# Interface swaps in a nanobody against a *Desulfosarcina widdelii* endonuclease

The nanobody covered a surface built from three elements: a helix face carrying acidic and leucine side chains, a neighboring strand with an exposed lysine, and nearby loops with a second stretch of helix. The target was an endonuclease from *Desulfosarcina widdelii*. Structures and binding effects alike were computed here, not observed in an experiment.

Target sequence: MSKLEKNWVVYLVRCSDHSLYCGISSDLEKRLECHNQGTGAKYTRSRRPVKLLAASAGMTKSDALKLEYRIKQTPADKKLSVLENLGQDVCRPD

Starting nanobody sequence: QVQLQESGGGLVQPGGSLRLSCAASGSVSNILYSGWYRQVPGKERELVATISRRGSTSFADSARGRFTISRGNAKNTVYLQMNNLKPEDTAVYYCWSNVFTGFYLETWGQGTQVTVSS

Structure prediction before any mutation:
């Protein structure tokens, strides 16, 4: 898999306890199936079902990791707006 | 921009059936997940059913075995077939979808009332 391919997304799911979980994936539907089957992440395993709130446009894995890190450092009530502002499929301003 | 419109609600006797429809209109390029929530006044919305783009489905325990969910790809339409309806199914039913508008974001319809009265 080329590290320059834009097939990675950053996503937010809302868990059953209304909390948010942020991750990245190159196959979001498969990843969400894993979460809901209990083979995804420890955090989501006890908080199923999870529902997709939002996901970025495709980006490189490197960019997805940077955005994921940014969102994980962001307070819960601001995570969606950060994803919305930084995850869109637009030309990046220099 | 994408708009979701529910239809098919109404008044039905216990044991009856209804089919709800959710049609997406506007600049629809991609829909990843769709589903239905319901809300009784004064309560939080509860999940009823979901369907993925690949057709994988899930259901709340209260709906399992009585409801089915399907997608009509040609019209960007999602259906909820509700059978053997009970008074506790009375609620406003909301359709939602994760729609691409530069990124994927959940979008909600305005709701359709389902009333099951005996």
């Amino acid at each position: 898999m080329s590290k320059l391919e834009k097939n990675w997304v950053v996503y937010l799911v809302r868990c059953s306890d209304h909390s948010l979980y942020c991750g990245i994936s190159s196959d979001l539907e498969k990843r969400l199936e894993c979460h809901n089957q209990g083979t995804g992440a420890k955090y989501t395993r006890s908080r199923r079902p999870v529902k997709l709130l939002a996901a970025s446009a495709g980006m490189t894995k490197s960019d997805a990791l940077k955005l994921e890190y940014r969102i994980k450092q962001t307070p819960a009530d601001k995570k969606l707006s950060v994803l919305e502002n930084l995850g869109q499929d637009v030309c990046r301003p220099d | 921009q994408v708009q979701l419109q529910e239809s098919g609600g109404g008044l039905v006797q216990p044991g009856g059936s209804l089919r709800l429809s959710c049609a997406a209109s506007g600049s629809v390029s991609n829909i990843l997940y769709s589903g239905w929530y319901r809300q009784v006044p004064g309560k939080e919305r509860e999940l009823v059913a979901t369907i993925s783009r690949r057709g994988s489905t899930s259901f709340a325990d209260s709906a399992r075995g009585r409801f089915t969910i399907s997608r009509g790809n040609a019209k960007n339409t999602v259906y909820l077939q509700m059978n053997n309806l009970k008074p506790e199914d009375t609620a406003v039913y909301y359709c939602w979808s994760n729609v691409f508008t530069g990124f994927y974001l959940e979008t909600w319809g305005q709701g359709t009332q389902v009333t099951v009265s005996s």

Residues are numbered sequentially along each chain, not by an antibody scheme. In the starting model, the first two binder loops (CDR1 and CDR2) lay over the target helix at Leu28, Glu29 and Leu32. The long third loop (CDR3) ran along the target strand from Lys51 to Ala55 and reached Ser56, Ala57, Glu84, Gln88 and Asp89. Binder Glu106 formed a salt bridge with target Lys51, while binder Arg54 paired with target Asp27 and Glu29. Each mutant below was built on the running best and compared with it.

## 1. p.Phe100Leu with p.Glu106Leu

Computed p.Phe100Leu and p.Glu106Leu vs. the running best, here the starting design; strongly negative for binding. Both positions were in CDR3. Phe100 had packed against target Ala57. Glu106 had held a salt bridge with target Lys51, and had also packed on Leu53 and paired with it backbone to backbone. The mutant could not be placed reliably, so its new contacts are unknown. Leucine has no charge to offer Lys51, which may have contributed, but the two swaps were not separated. The starting design was kept.

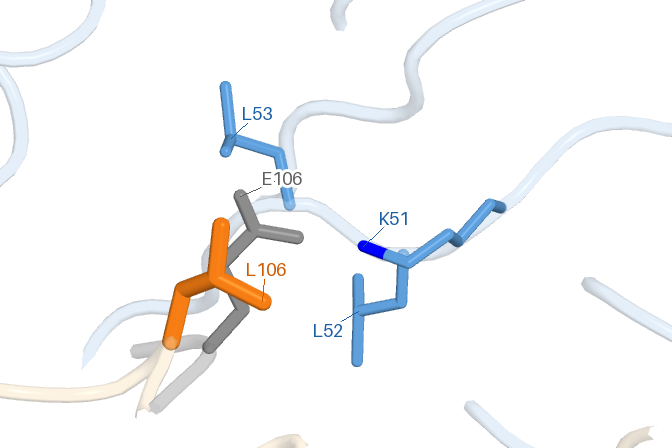
Close-up of p.Glu106Leu laid onto the earlier design's pose, near target Lys51, Leu52 and Leu53; the old side chain is gray, the new one orange and the target's residues blue. Here and below, any dashes link polar atoms that lie close in one sampled model; some don't hold up in repeat predictions, and the text doesn't count them.

## 2. p.Phe100Leu with p.Phe103Leu

The combination of p.Phe100Leu and p.Phe103Leu was predicted to weaken binding to the target by a large margin. In CDR3, Phe100 had touched target Ala57, and Phe103 had packed among Ser56, Glu84 and Gln88. No trustworthy position emerged for either leucine. Both swaps kept a nonpolar side chain, so polarity does not account for the loss, and the contacts do not settle which change mattered. The starting design remained the running best.

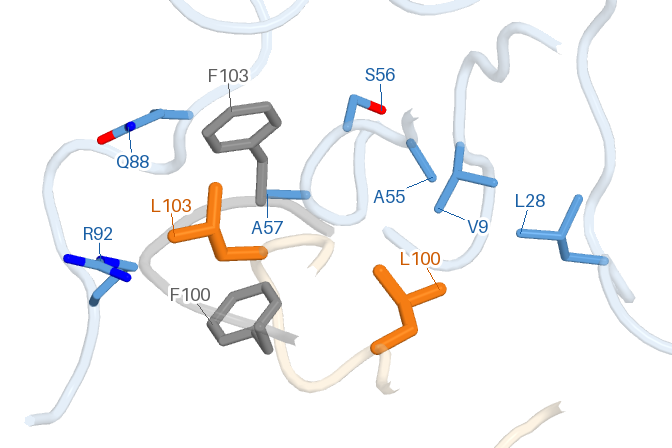
Close-up of p.Phe103Leu and p.Phe100Leu, with target residues including Leu28, Ser56, Ala57 and Gln88.

## 3. p.Phe103Met with p.Tyr104Trp

After p.Phe103Met and p.Tyr104Trp, the predicted affinity for the target was much higher. Phe103 had packed on target Ser56, Glu84 and Gln88; Met103 kept all three and added Ala55, Leu83 and Gly87. Trp104 preserved the contacts of Tyr104, namely packing on Ala55 and a backbone-to-backbone hydrogen bond with it. Nearby, binder Leu105 moved its packing from Leu80 to Glu84, and Glu106 lost its packing and backbone pairing with Leu53. The broader nonpolar contact of Met103 may have helped, though the pair was tested only together. This mutant became the running best.

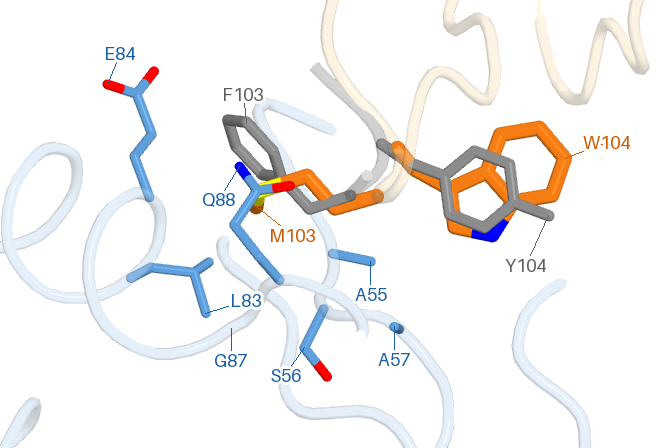
Close-up of p.Phe103Met and p.Tyr104Trp, with target Ala55, Ser56, Leu83, Glu84, Gly87 and Gln88.

## 4. p.Ser56Glu with p.Leu105Pro

Our model estimated that p.Ser56Glu and p.Leu105Pro together greatly diminished binding. Ser56, in CDR2, had made only slight contact with target Glu33, while Leu105, in CDR3, had packed on target Glu84. The mutant's placement was too uncertain to read new contacts from. A glutamate near Glu33 would set two negative charges close together, a plausible source of trouble, but the proline could equally have been responsible. The running best was unchanged.

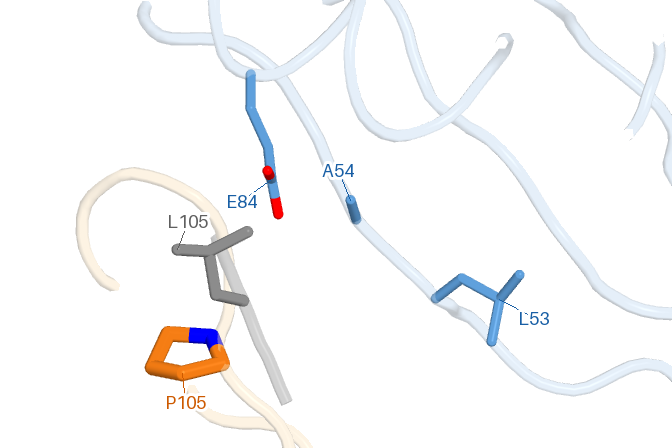
Close-up of p.Leu105Pro, with target Leu53, Ala54 and Glu84.

## 5. p.Tyr33Phe with p.Glu106Ser

Computed p.Tyr33Phe and p.Glu106Ser vs. the running best; strongly negative for binding. In CDR1, the side chain of Tyr33 had hydrogen-bonded to the backbone of target Glu29 and packed on Leu32 and Leu52. In CDR3, Glu106 had kept its salt bridge with Lys51. The model gave no firm position for the mutant. Serine, like the leucine tried earlier at 106, cannot supply a negative charge for Lys51; that may explain part of the loss, although Phe33 also gave up a hydroxyl. The running best stayed in place.

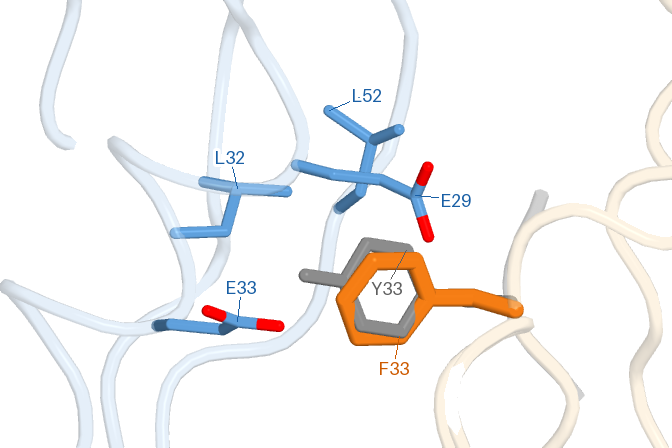
Close-up of p.Tyr33Phe laid onto the earlier design's pose, with target Glu29, Leu32, Glu33 and Leu52.

## 6. p.Arg53Lys

The single swap p.Arg53Lys was predicted to leave binding to the target about unchanged. Arg53, in CDR2, had met target Glu29 through both a backbone hydrogen bond and a salt bridge. Lys53 kept the backbone bond, but the salt bridge was no longer seen. Neighboring Ser52 gained a hydrogen bond to Glu29 and packed on it. Lysine retains the positive charge, and together with the new Ser52 contacts this may have offset the loss. The swap was not carried forward.

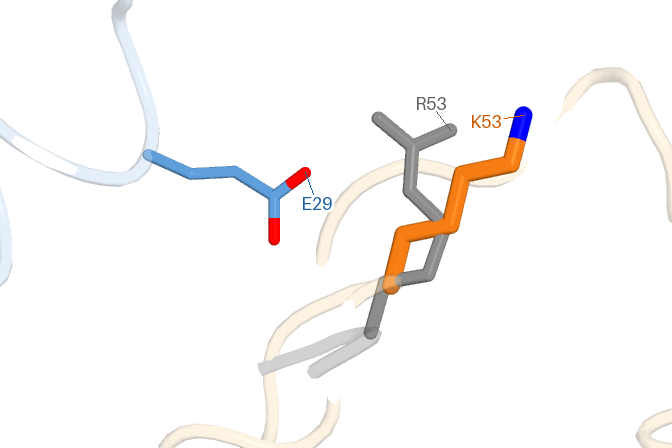
Close-up of p.Arg53Lys, with target Glu29.

## 7. p.Asn98Met with p.Met103Ile

After p.Asn98Met and p.Met103Ile, the predicted affinity was about the same. The side chain of Asn98, in CDR3, had hydrogen-bonded to the backbone of target Leu52 and packed on that residue. Met98 lost the bond but packed on both Leu52 and Leu53. Ile103 kept every contact of Met103 except Gly87. Elsewhere, binder Leu47 no longer packed on Lys51, and Arg54 lost its backbone hydrogen bond to Glu29. Added nonpolar contact at 98 may have made up for the missing bond. Neither swap was retained.

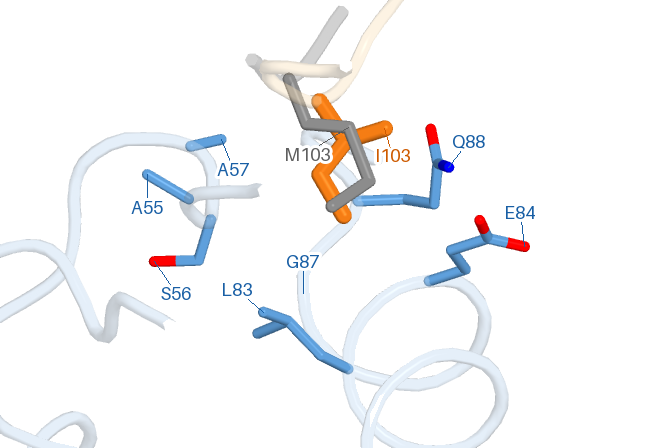
Close-up of p.Met103Ile, with target Ala55, Ser56, Leu83, Glu84, Gly87 and Gln88.

## 8. p.Asn98Thr

Our model estimated that p.Asn98Thr did not appreciably change binding. Thr98 still packed on target Leu52, but the side-chain hydrogen bond from Asn98 to the Leu52 backbone was gone. As the only swap, this result suggests that the bond was not essential to the prediction; threonine's similar size may have let it fill the same place. Asn98 was kept in the running best.

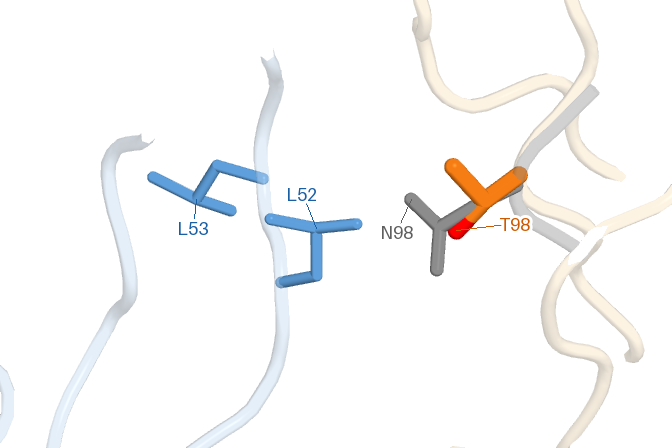
Close-up of p.Asn98Thr, with target Leu52 and Leu53.

## 9. p.Trp104Asn

Computed p.Trp104Asn vs. the running best; strongly negative for binding. Trp104, in CDR3, had packed on target Ala55 and shared a backbone-to-backbone hydrogen bond with it. No dependable placement was found for Asn104. Here the effect belonged to one swap: a large aromatic side chain gave way to a small polar one, and the lost nonpolar surface beside Ala55 probably mattered. Trp104 stayed.

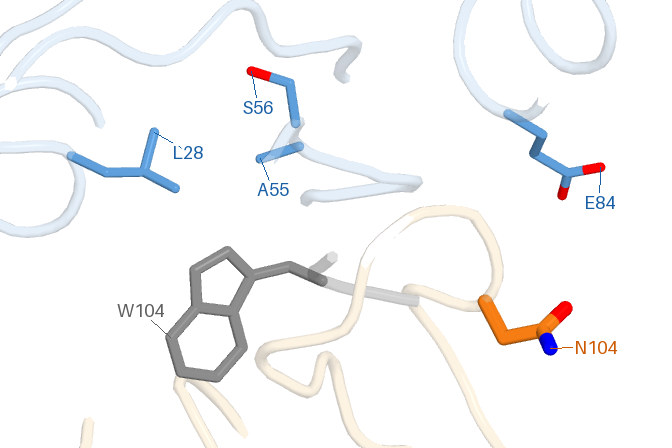
Close-up of p.Trp104Asn laid onto the earlier design's pose, with target Leu28, Ala55, Ser56 and Glu84.

## 10. p.Asn98Trp

The swap p.Asn98Trp was predicted to weaken binding to the target severely. Asn98 had combined its hydrogen bond to the Leu52 backbone with packing on Leu52. The tryptophan mutant had no reliable pose, so its contacts cannot be compared. Threonine had been tolerated at this position, as had methionine alongside another swap, so the much greater bulk of tryptophan is the likeliest objection. The running best was unchanged.

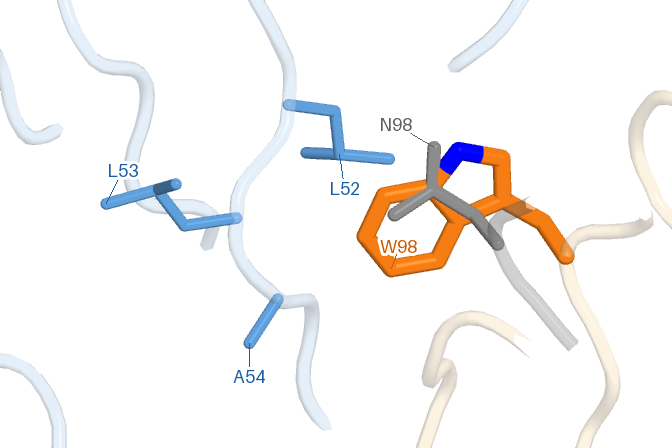
Close-up of p.Asn98Trp, with target Leu52, Leu53 and Ala54.

## 11. p.Trp96Asp with p.Met103His

After p.Trp96Asp and p.Met103His, the predicted affinity for the target was much lower. Trp96, in CDR3, had packed on target Lys51, while Met103 had sat among Ala55, Ser56, Leu83, Glu84, Gly87 and Gln88. The model was unsure where the mutant would sit. Both swaps replaced a largely nonpolar side chain with a more polar one, which may have cost packing, but their separate shares are unknown. Neither was adopted.

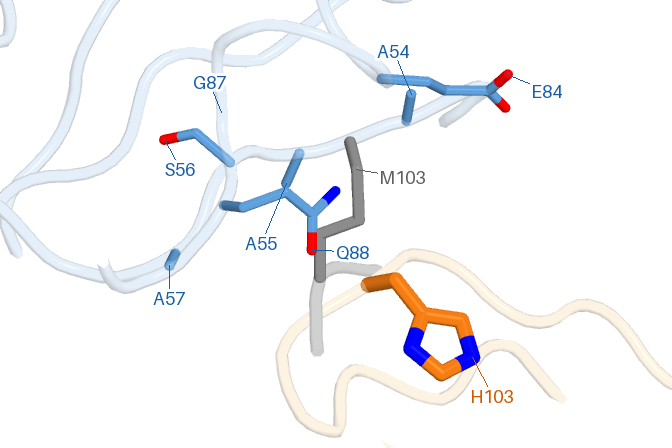
Close-up of p.Met103His, with target residues including Ala55, Ser56, Glu84, Gly87 and Gln88.

## 12. p.Asn98Asp with p.Gly102Ala

Our model estimated that p.Asn98Asp and p.Gly102Ala greatly diminished binding. Asp98 exchanged the contacts with Leu52 for a salt bridge with target Lys51. Ala102 lost the backbone-to-backbone hydrogen bond that Gly102 had shared with Asp89. The whole pose shifted: binder Tyr33, Ser52 and Arg54 gained polar contacts with Glu33, while Arg53 and Arg54 lost backbone hydrogen bonds to Glu29, and Met103 left Ala55. The new charge pair apparently did not compensate for these losses, though neither swap can be blamed alone. The running best stood.

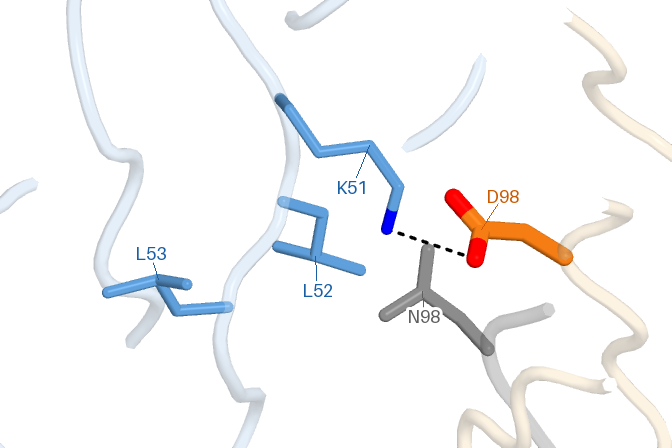
Close-up of p.Asn98Asp, with target Lys51, Leu52 and Leu53.

## 13. p.Arg54Tyr with p.Phe59Met

Computed p.Arg54Tyr and p.Phe59Met vs. the running best; roughly flat for binding. Both lay in CDR2. Arg54 had formed salt bridges with target Asp27 and Glu29, besides a backbone hydrogen bond to Glu29 and packing on it; Tyr54 kept only the packing. Phe59 had brushed target Pro49, and Met59 made no lasting contact. Arg53 also lost its backbone hydrogen bond to Glu29. Contacts alone would have suggested a loss, so they do not explain the result. The swaps were left out.

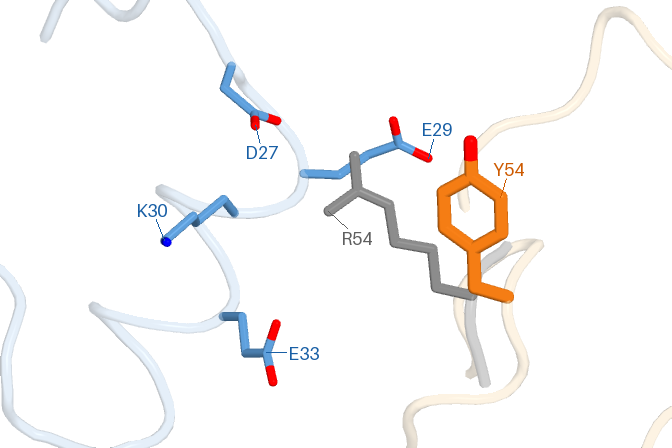
Close-up of p.Arg54Tyr, with target Asp27, Glu29, Lys30 and Glu33.

## 14. p.Tyr33Arg with p.Ser52Gln

The pair p.Tyr33Arg and p.Ser52Gln was predicted to weaken binding to the target. Tyr33 had hydrogen-bonded through its side chain to the Glu29 backbone and packed on Leu32 and Leu52; Arg33 only grazed the two leucines. Gln52 packed on Glu29, which Ser52 had hardly met. Binder Leu47 and Trp96 stopped packing on Lys51, and Leu105 left Glu84. A long, charged side chain may suit the leucines poorly, but the swaps came together. The running best was retained.

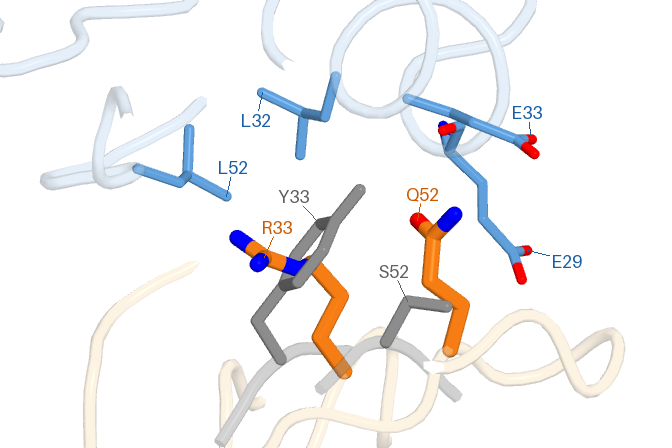
Close-up of p.Tyr33Arg and p.Ser52Gln, with target Glu29, Leu32, Glu33 and Leu52.

## 15. p.Ser56Val with p.Thr101Arg

After p.Ser56Val and p.Thr101Arg, the predicted affinity for the target was higher. Val56, in CDR2, packed on target Glu33, where Ser56 had made only slight contact. In CDR3, Thr101 had lightly met Gln88, and Arg101 made no steady contact. Tyr33 gained a side-chain hydrogen bond to the Glu33 backbone, and Ser52 gained a hydrogen bond to Glu33 and packing on Glu29. Valine's larger, uncharged side chain may have helped near Glu33, although Arg101 was not tested apart. The mutant became the running best.

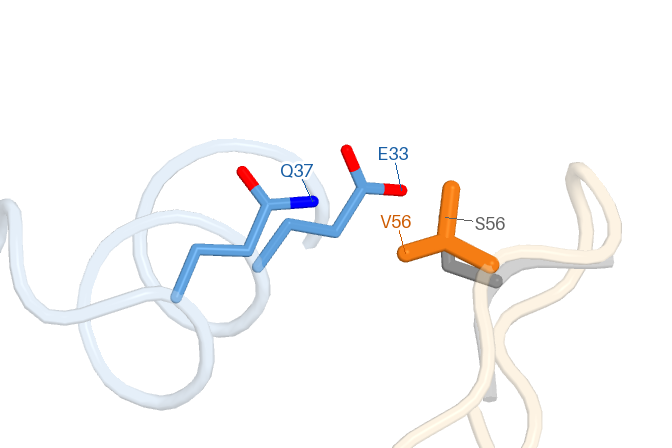
Close-up of p.Ser56Val, with target Glu33 and Gln37.

## 16. p.Tyr33Asn

Our model estimated that p.Tyr33Asn boosted binding. Tyr33 had hydrogen-bonded through its side chain to the backbones of Glu29 and Glu33 and packed on Glu29 and Leu32, whereas Asn33 only skimmed Leu32. Val56 gained packing on Gln37, and Glu106 on Lys51; Ser52 lost its packing on Glu29, and Arg53 its backbone hydrogen bond there. The gain belonged to this single swap, yet its direct contacts do not explain it. Perhaps the smaller side chain let its neighbors settle better. It was carried forward as the running best.

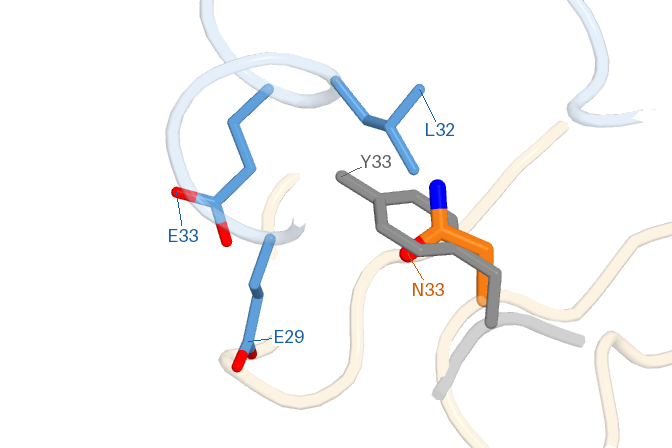
Close-up of p.Tyr33Asn, with target Glu29, Leu32 and Glu33.

## 17. p.Gly102Lys

Computed p.Gly102Lys vs. the running best; approximately flat for binding. Gly102 had joined target Asp89 backbone to backbone. Lys102 kept that bond and added packing on Gln88, while Phe100 regained packing on Ala57. These extra contacts brought no clear predicted benefit, possibly because a flexible lysine gains little at this edge. Gly102 was kept.

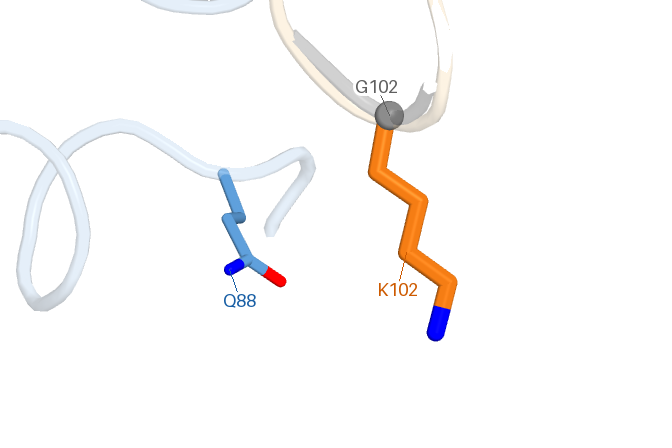
Close-up of p.Gly102Lys, with target Gln88.

## Final design

The overall best was the mutant with p.Tyr33Asn, built on the earlier gains. It carried five swaps relative to the start: p.Tyr33Asn, p.Ser56Val, p.Thr101Arg, p.Phe103Met and p.Tyr104Trp. Its predicted binding was far stronger than that of the starting design, and its modelled interface was confident.

Final nanobody sequence: QVQLQESGGGLVQPGGSLRLSCAASGSVSNILNSGWYRQVPGKERELVATISRRGVTSFADSARGRFTISRGNAKNTVYLQMNNLKPEDTAVYYCWSNVFRGMWLETWGQGTQVTVSS

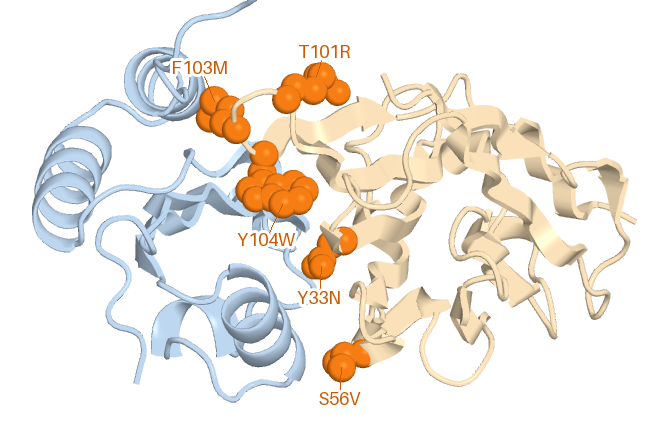
The whole final complex, with the target in pale blue, the binder in pale orange and the side chains that differ from the start as orange spheres.

## What this target wants from a binder

The predictions favored a CDR3 that ran along the target strand with nonpolar side chains and one well-placed acid. Position 104 called for a large aromatic: tryptophan packed on Ala55 and Leu28 in the final model, and asparagine alone was strongly unfavorable. Position 103 favored methionine, with isoleucine apparently tolerated; leucine and histidine appeared only in losing pairs. Position 106 was best left as glutamate facing Lys51, since both uncharged replacements accompanied large losses, though never alone. Trp96 and Leu105 also seemed worth keeping, on the weaker evidence of one paired mutant each.

Position 98 accepted a modest side chain against Leu52. Asparagine and threonine were equivalent, methionine seemed acceptable, tryptophan should be avoided, and aspartate remained doubtful. At 102, glycine or lysine preserved the backbone link to Asp89, while alanine lost it in a paired mutant.

Over the acidic helix, the predictions favored a positive charge at 53, either arginine or lysine, near Glu29. Arg54 paired with Glu29 and Glu33 in the final model, yet tyrosine seemed tolerated there. Position 56 favored valine beside Glu33 and Gln37, while glutamate was a poor prospect, with the caveat that both were tested alongside other swaps. At 33, asparagine was preferred over tyrosine, and arginine looked unpromising. That last position carries a general caution: more contacts did not always mean stronger predicted binding.